Reading a minibinder for a PD-(D/E)XK nuclease family protein, round by round

The target is a PD-(D/E)XK nuclease family protein from Archaeoglobus sp.; the sequence shown may be one domain of it.

Target sequence: MKKISSGEQCIYSNFWVWAVFEDLALLGRLDAIVFEGGKAKYIIELKTSRKGLGIFEDAIVQAQVYGLCIESMGFDCSELKLVIVKVKSELVDEISPDKVKKIIIAGLLKNKVKELEKMFSRRLRVHIEDYDRKLVEEKLEFIKDYWLELRGPHPSNNPNKCKSCYYRDLCPYG

Starting binder sequence: MRRSLRSRRRALAQARRIARRSDADPSDWRNLLAAADPRRPPYVVDGYAVRRLGDNLLIITERRR

Here is the predicted structure of the unmutated complex.
Amino acid sequence: MKKISSGEQCIYSNFWVWAVFEDLALLGRLDAIVFEGGKAKYIIELKTSRKGLGIFEDAIVQAQVYGLCIESMGFDCSELKLVIVKVKSELVDEISPDKVKKIIIAGLLKNKVKELEKMFSRRLRVHIEDYDRKLVEEKLEFIKDYWLELRGPHPSNNPNKCKSCYYRDLCPYG
Amino acid sequence: MRRSLRSRRRALAQARRIARRSDADPSDWRNLLAAADPRRPPYVVDGYAVRRLGDNLLIITERRR
């Protein structure tokens, strides 16, 4: 990691991230991260799909949690962008996941992501948003509150939270 | 809101142990992600409850039971 502080562009794949949020420890392995100028610039999350290219809230929250972890590990996240890439499995079968990641990173660095989407029309979609610490902490508080209710002796204490929660898939009683 | 420094240090140490084991044997990470299915009760490892959030992210808490 010494190279990160040198101001050069540093690209890491399959990068371990961790944090503690209140009584939760978080552990993830993000697909790719780009550092530039001693700052975390892009976290890239690649999702393959056989169906649509829709990018859903659970993928966004996962990427935001990665940002929280990177910041908690001591990296400067003041310019961090979260990049969620949805790609058809047929394209990944043609040119591999690693090549897709390299193409996306090159496009980000050259500010040509929209051109890449047009080139791979209907097989690749890129969503980019800012890292937002307050938003992710709010989401983690909601998940923790939901989890605490499920840890009680009876899961039906507030069943309507399961129906309104975009983390419904986390509920074991569903 | 605030948690003890010791409890936070233990939880972080557990996360780092899982990462080290997974680097040593990549199948350990895949198996742990499968076992931590959010539609199932929390998987317990080394006295910690583990839940998956997404496809490569775990939430780890001290086991209360």

Everything below, structures and outcomes alike, is computed rather than measured: it reflects how a model judges the interface, not a binding experiment.

1. Q: Two edits go into the parent, meaning the best design so far, which here is the starting design. W29V changes helix 2, and N56Y changes a loop. Is the double variant an improvement over the parent for binding the target?

A: No, it's predicted to be a large step backward, so the parent stays. In the parent, the binder's Trp29 packs on the target's Trp16, Leu27 and Arg29, while Asn56 pairs backbone to backbone with the target's Arg29. With both edits in, the model can't place either new residue with confidence. Valine offers much less surface than tryptophan, which may be part of the trouble, but the two edits aren't separated.

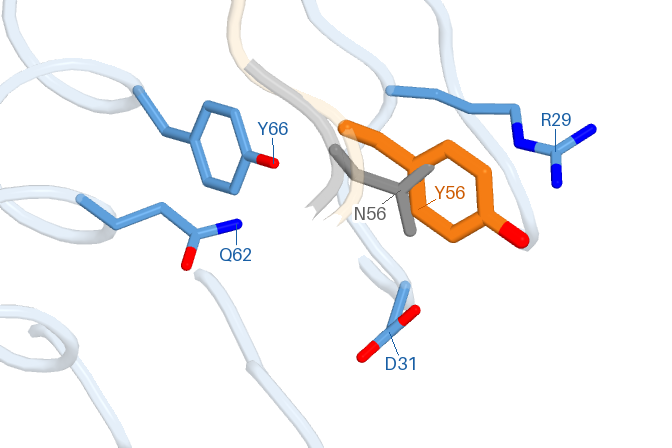
Close-up of N56Y, with the old side chain in gray, the new one in orange and the target's Arg29, Asp31, Gln62 and Tyr66 in blue. These views use one predicted model apiece and draw its polar contacts as dashes; the text follows the consensus of the predictions, so the two can differ.

2. Q: Now try R16S and I18A, both on the binder's helix 1. After these edits, does the binder bind the target more or less avidly?

A: Far less avidly, by the prediction, and neither edit is kept. Arg16 packs on the target's Trp18 and Ile18 on its Leu27; the serine and alanine that replace them hold no steady contact. Nearby, Ala15 loses Leu27 and Ala19 loses Trp16. New packing of Pro42 and Ala49 on the target's Trp147 doesn't make up for it. Both new side chains are shorter, so they probably can't reach what the old ones covered.

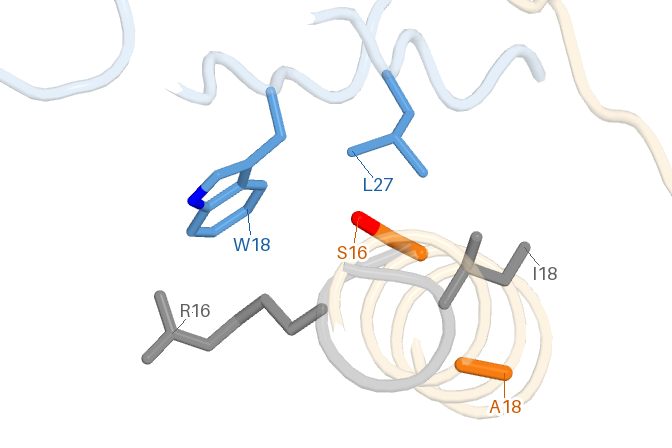
Close-up of R16S and I18A, with the target's Trp18 and Leu27.

3. Q: You're deciding whether to order a variant with R52K, on a strand, and D55I, in the loop that follows. Does it bind the target better or worse than the parent?

A: Worse; predicted binding drops a long way, and the parent is unchanged. Residue 52 has no steady target contact before or after. Asp55 forms a salt bridge with the target's Lys47 and a hydrogen bond to Gln62, though it also sits close to the like-charged Glu45. Ile55 keeps only a hydrogen bond from its backbone to Gln62. Isoleucine has no charge to offer Lys47, yet that seems a thin explanation for so large a fall.

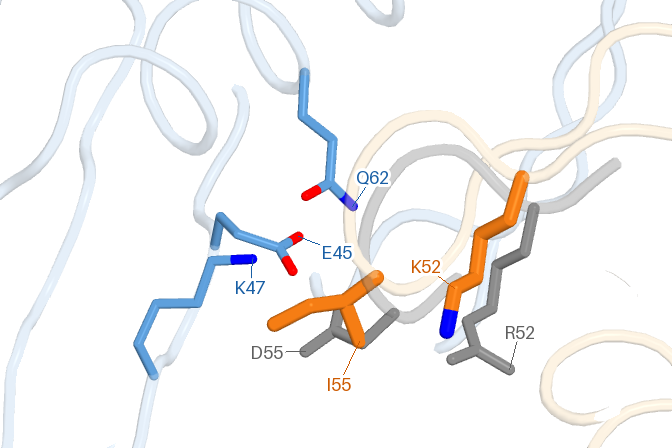
Close-up of D55I and R52K, with the target's Glu45, Lys47 and Gln62.

4. Q: One edit this time: G54A, at the end of a binder strand. Is it an improvement over the parent?

A: Yes, a predicted improvement, and G54A is carried forward into the new parent. Gly54 makes only marginal contact with the target's Gln62, whereas Ala54 packs against it. The neighboring Asp55 also gains a hydrogen bond from its backbone to Gln62. The likely reason is modest: alanine's methyl group adds a little surface where glycine has no side chain.

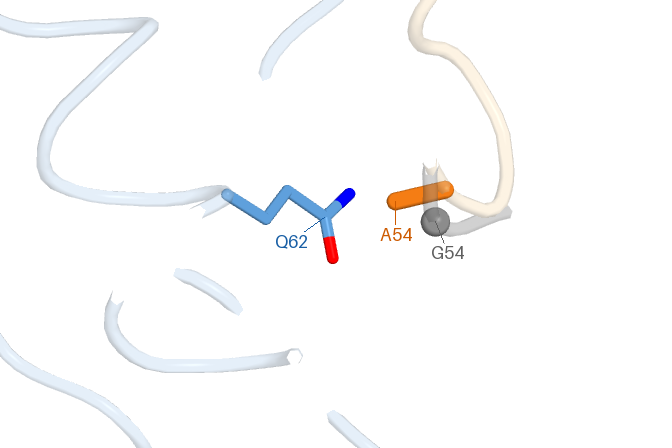
Close-up of G54A, with the target's Gln62.

5. Q: Next come R16K on helix 1 and R51K on a strand. Does the binder now bind more or less avidly?

A: Apparently neither; predicted binding looks unchanged, and the parent stays as it is. Lys16 still packs on the target's Trp18. Lys51 packs on Trp147, which Arg51 only grazes in the parent. Arg8 also picks up a hydrogen bond from its side chain to the backbone of the target's Glu22. Lysine keeps arginine's positive charge and much of its length, which may be why so little changes.

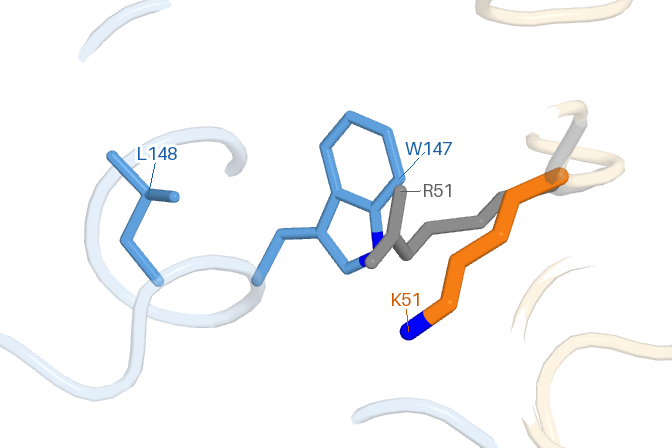
Close-up of R51K, with the target's Trp147 and Leu148.

6. Q: Suppose you could order P38D, in a loop, together with R51Y, on a strand. Would the result bind better or worse than the parent?

A: Worse, and by a large margin in the prediction; both edits are dropped. Pro38 packs on the target's Asp169 and Leu170, and Asp38 holds neither. Tyr51 does pack on Trp147 and Leu148, but elsewhere Asp23 loses its hydrogen bond to Trp16 and its salt bridge with Arg29. An aspartate facing the target's own Asp169 is likely unwelcome, though the round can't say which edit does the damage.

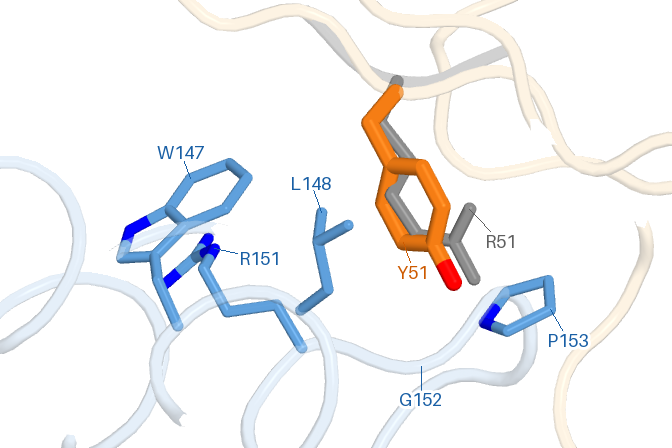
Close-up of R51Y, with the target's Trp147, Leu148, Arg151, Gly152 and Pro153.

7. Q: L58F swaps one greasy side chain for a larger one, in the middle of the binder's strand 3. Is it an improvement over the parent?

A: No, it's a big step backward in the prediction, and Leu58 stays. In the parent, Leu58 pairs backbone to backbone with the target's Leu27. With phenylalanine there, the model no longer finds a placement it trusts. The ring is bulkier than leucine's side chain, so it may not fit without disturbing the strand.

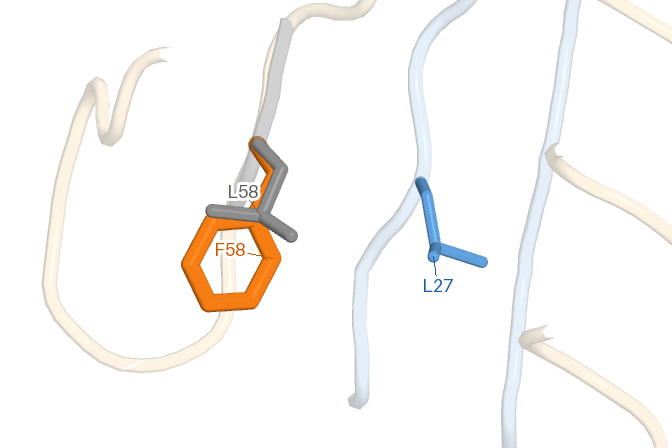
Close-up of L58F, with the target's Leu27.

8. Q: D55P puts a proline in the loop before strand 3. Does the binder bind more or less avidly after it?

A: Neither, it seems; the prediction is about level, and the parent keeps Asp55. The aspartate's backbone hydrogen bond to the target's Gln62 disappears, and Pro55 has only slight contact with Lys47 and Gln62. That one hydrogen bond apparently counts for little here.

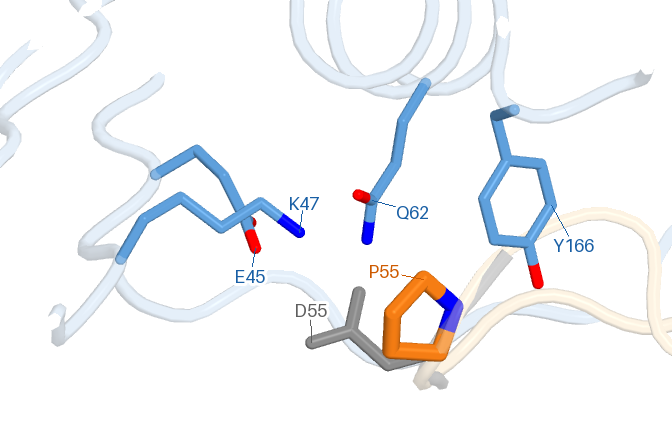
Close-up of D55P, with the target's Glu45, Lys47, Gln62 and Tyr166.

9. Q: R51K returns, now paired with R52F on the same strand. Does this variant bind better or worse than the parent?

A: Worse; predicted binding falls sharply, and neither edit is kept. The model has no trustworthy placement for Lys51 or Phe52. R51K did no harm alongside R16K in round 5, so suspicion leans toward R52F, which trades a charged side chain for a bulky aromatic one. Arg52 has no steady target contact to lose, however, so the contacts don't explain the result.

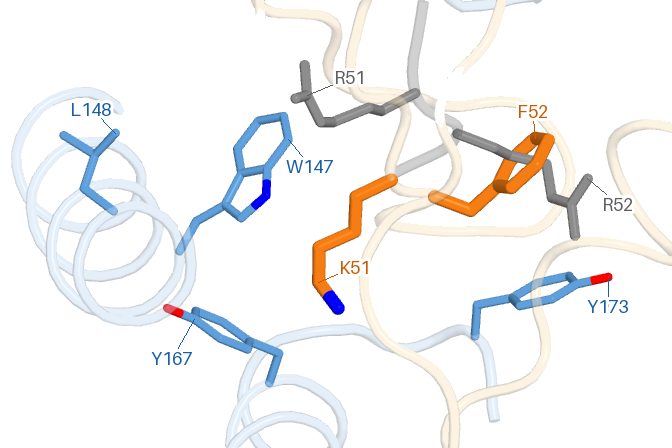
Close-up of R51K and R52F, with the target's Trp147, Leu148, Tyr167 and Tyr173.

10. Q: A19L and S22I both enlarge side chains on the face of helix 1 that meets the target. Is the pair an improvement over the parent?

A: No, the prediction is much poorer, and the parent holds. Leu19 packs on the target's Leu27 instead of Trp16, while Ile22 stays on Trp16. Around them, Arg16 loses Trp18, and Asp23 loses both its hydrogen bond to Trp16 and its salt bridge with Arg29. The extra bulk probably shifts how the helix sits, though the two edits can't be told apart.

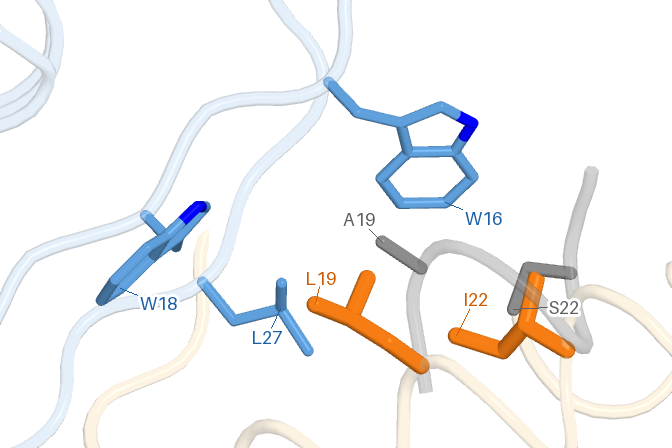
Close-up of A19L and S22I, with the target's Trp16, Trp18 and Leu27.

11. Q: D23S removes a negative charge near the end of helix 1. Does the binder hold the target more or less avidly?

A: Neither; predicted binding is about the same, so Asp23 remains in the parent. Asp23 hydrogen-bonds to the target's Trp16, packs on it, and forms a salt bridge with Arg29. Ser23 keeps only the hydrogen bond, while Arg8 gains packing on Glu22. Serine is still polar, which may be enough at this spot.

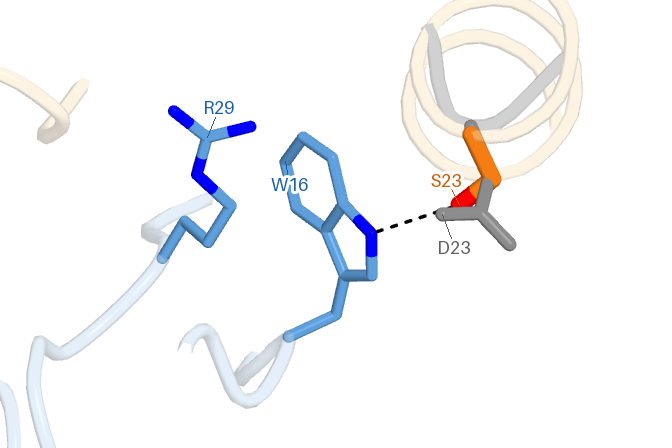
Close-up of D23S, with the target's Trp16 and Arg29.

12. Q: Back to the loop with D55S. If you ordered it, would it bind better or worse than the parent?

A: About the same, by the prediction, and it isn't adopted. Ser55 keeps the backbone hydrogen bond to the target's Gln62 and adds one from its side chain to Lys47. A small polar residue seems comfortable here, but the added bond brings no visible gain.

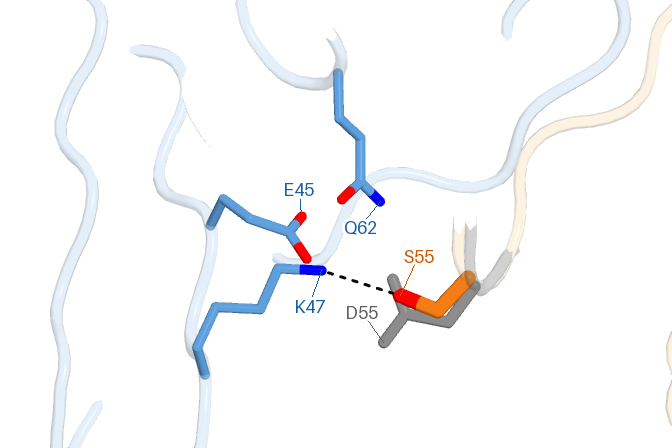
Close-up of D55S, with the target's Glu45, Lys47 and Gln62.

13. Q: D23Y on helix 1 is combined with I59E on strand 3. Is this variant an improvement over the parent?

A: No, it's a large predicted step backward, and both edits are left out. Tyr23 still packs on the target's Trp16 but loses the hydrogen bond and the salt bridge with Arg29. Glu59 still packs on Leu24, as Ile59 does, while Leu53 loses Ile143. Burying a charge against greasy residues is usually costly, which makes I59E a plausible culprit, but not a proven one.

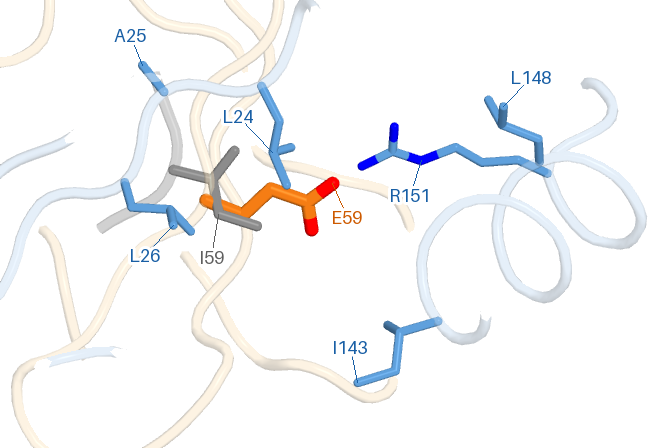
Close-up of I59E, with the target's Leu24, Ala25, Leu26, Ile143, Leu148 and Arg151.

14. Q: Two tyrosines go in together, W29Y on helix 2 and I60Y on strand 3. More avid, or less?

A: Much less avid, the model predicts, and the parent is kept. Trp29 packs on the target's Trp16 and Leu27. Ile60 packs on Ala25 and Leu27 and pairs backbone to backbone with Ala25. Neither tyrosine gets a confident placement. Tyrosine is larger and more polar than isoleucine, so it may suit residue 60 poorly, but W29Y could matter as much.

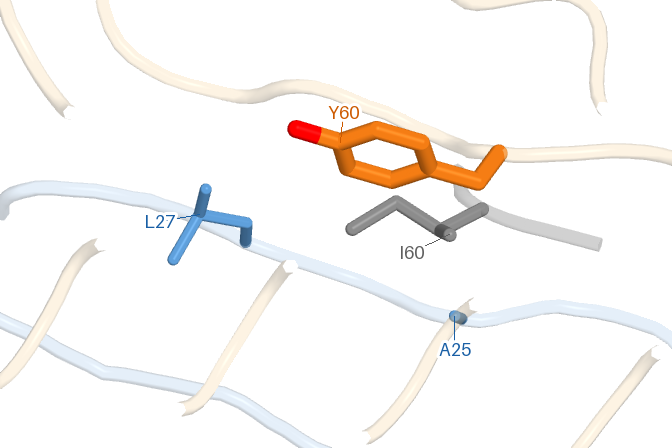
Close-up of I60Y, with the target's Ala25 and Leu27.

15. Q: R16W sets an aromatic side chain on helix 1, opposite the target's Trp18. Would you expect it to bind better or worse than the parent?

A: Neither; it's predicted to be about the same, and Arg16 stays. Trp16 packs on the target's Trp18 just as Arg16 does, and Arg8 gains packing on Glu22. Both side chains are large enough to cover Trp18, so the swap may simply replace one good cover with another.

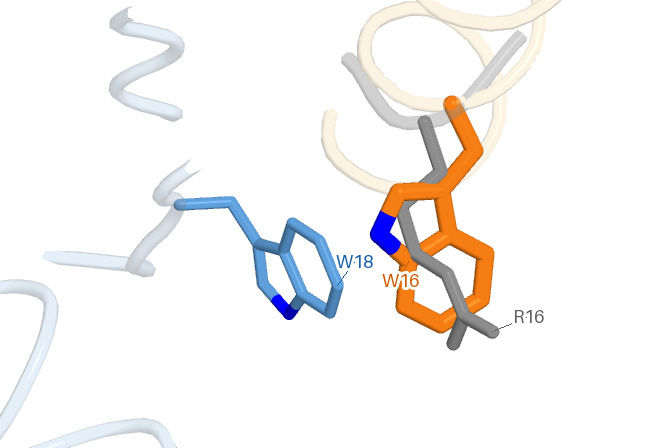
Close-up of R16W, with the target's Trp18.

16. Q: A11L and R16Q come together, both on helix 1. Is the double variant an improvement over the parent?

A: Yes, a predicted improvement, and both edits are carried forward. Ala11 scarcely meets the target's Ala25, while Leu11 packs on Val20, Asp23, Leu24 and Ala25. Gln16 still packs on Trp18. Arg8 gains a hydrogen bond from its side chain to the backbone of Glu22, and Ala19 gains packing on Trp18. The larger greasy side chain at residue 11 is the likelier source of the gain, though no variant tests it alone.

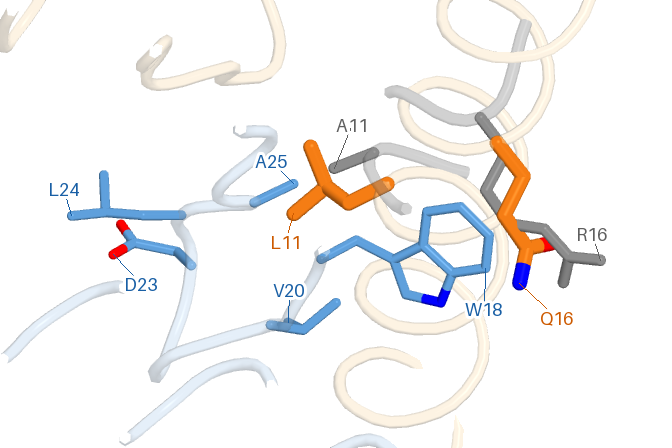
Close-up of A11L and R16Q, with the target's Trp18, Val20, Asp23, Leu24 and Ala25.

17. Q: A15V adds bulk to helix 1, and L57F adds it to strand 3. Does the binder bind more or less avidly?

A: Less avidly, it's predicted, and the parent is unchanged. Val15 packs on the target's Trp18 and Leu27, where Ala15 has only light contact. Phe57 gains Leu26 and Leu27, keeps Val65 and Tyr66, and gives up Gln62. Meanwhile Leu11 loses Leu24, Leu53 loses Ile143, and Ile60 loses Ala25. The added bulk may be pushing its neighbors out of place, but which edit matters more is unclear.

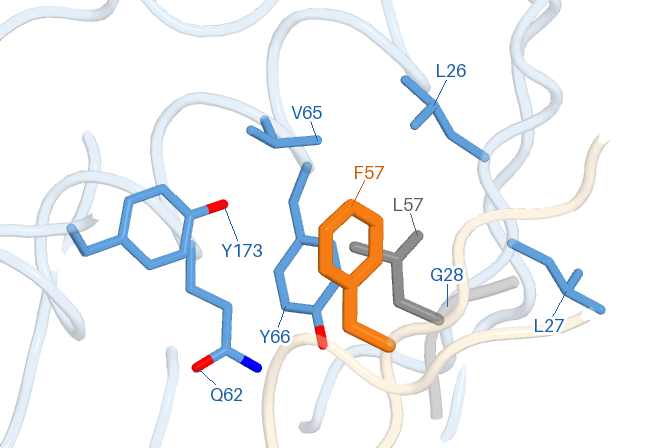
Close-up of L57F, with the target's Leu26, Leu27, Gly28, Gln62, Val65, Tyr66 and Tyr173.

18. Q: L58P returns to the middle of strand 3. If you ordered it, would it bind better or worse than the parent?

A: Worse, with a large predicted drop, and Leu58 stays. Leu58 pairs backbone to backbone with the target's Leu27, and the model can't confidently place a proline there. Proline's backbone lacks the N–H group that strands commonly use in pairing, which probably makes it a poor fit.

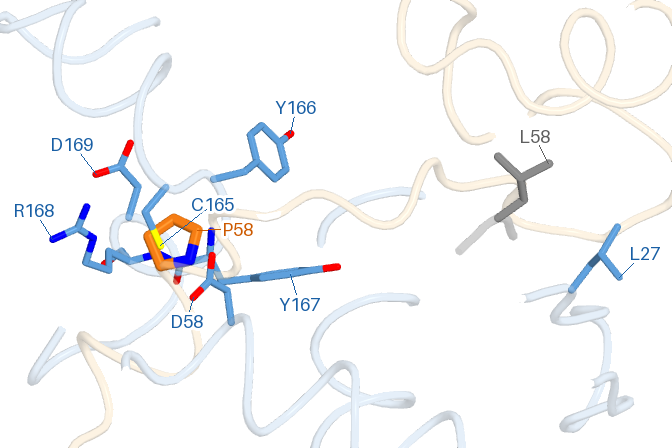
Close-up of L58P, with the variant laid onto the earlier design's pose and the target's Leu27, Asp58, Cys165, Tyr166, Tyr167, Arg168 and Asp169.

The best design overall is therefore the starting binder with G54A, A11L and R16Q, predicted to be far better than where it began.

Final binder sequence: MRRSLRSRRRLLAQAQRIARRSDADPSDWRNLLAAADPRRPPYVVDGYAVRRLADNLLIITERRR

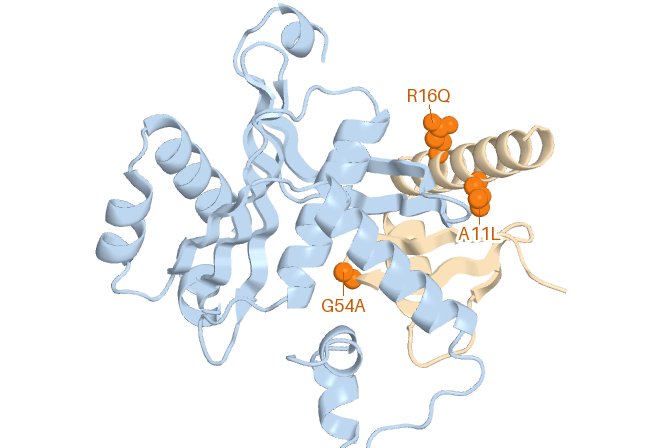
The whole final complex, with the target in pale blue, the binder in pale orange and the side chains that differ from the start as orange spheres.

What does this target want from a binder? The predictions favor a strand that pairs with the target's own edge, plus a helix that covers its greasy surface. On strand 3, residues 58 and 60 pair with the target's Leu27 and Ala25. Keep leucine at 58, where both phenylalanine and proline, each tried alone, fall far behind. Greasy side chains also look best at 57, 59 and 60, though every change there came with a partner.

On helix 1, a leucine at 11 is favored for covering Val20, Leu24 and Ala25. Residue 16 needs something long or broad enough to lie on Trp18: arginine, lysine, glutamine and tryptophan all manage it, while serine loses the contact in a poor pair. Small residues at 19 and 22 seem safer than bulky ones, and Ile18 and Trp29 are best left alone, again with the doubt that paired edits bring.

Some positions are forgiving. Serine does as well as aspartate at 23, and at 55 proline and serine both match aspartate; isoleucine was there in a large drop, but with a partner. Alanine at 54 is a small, clean gain. What the predictions warn against is proline or extra bulk at 58 and, less certainly, a buried charge at 59, a negative charge at 38 near the target's Asp169, and an aromatic at 52.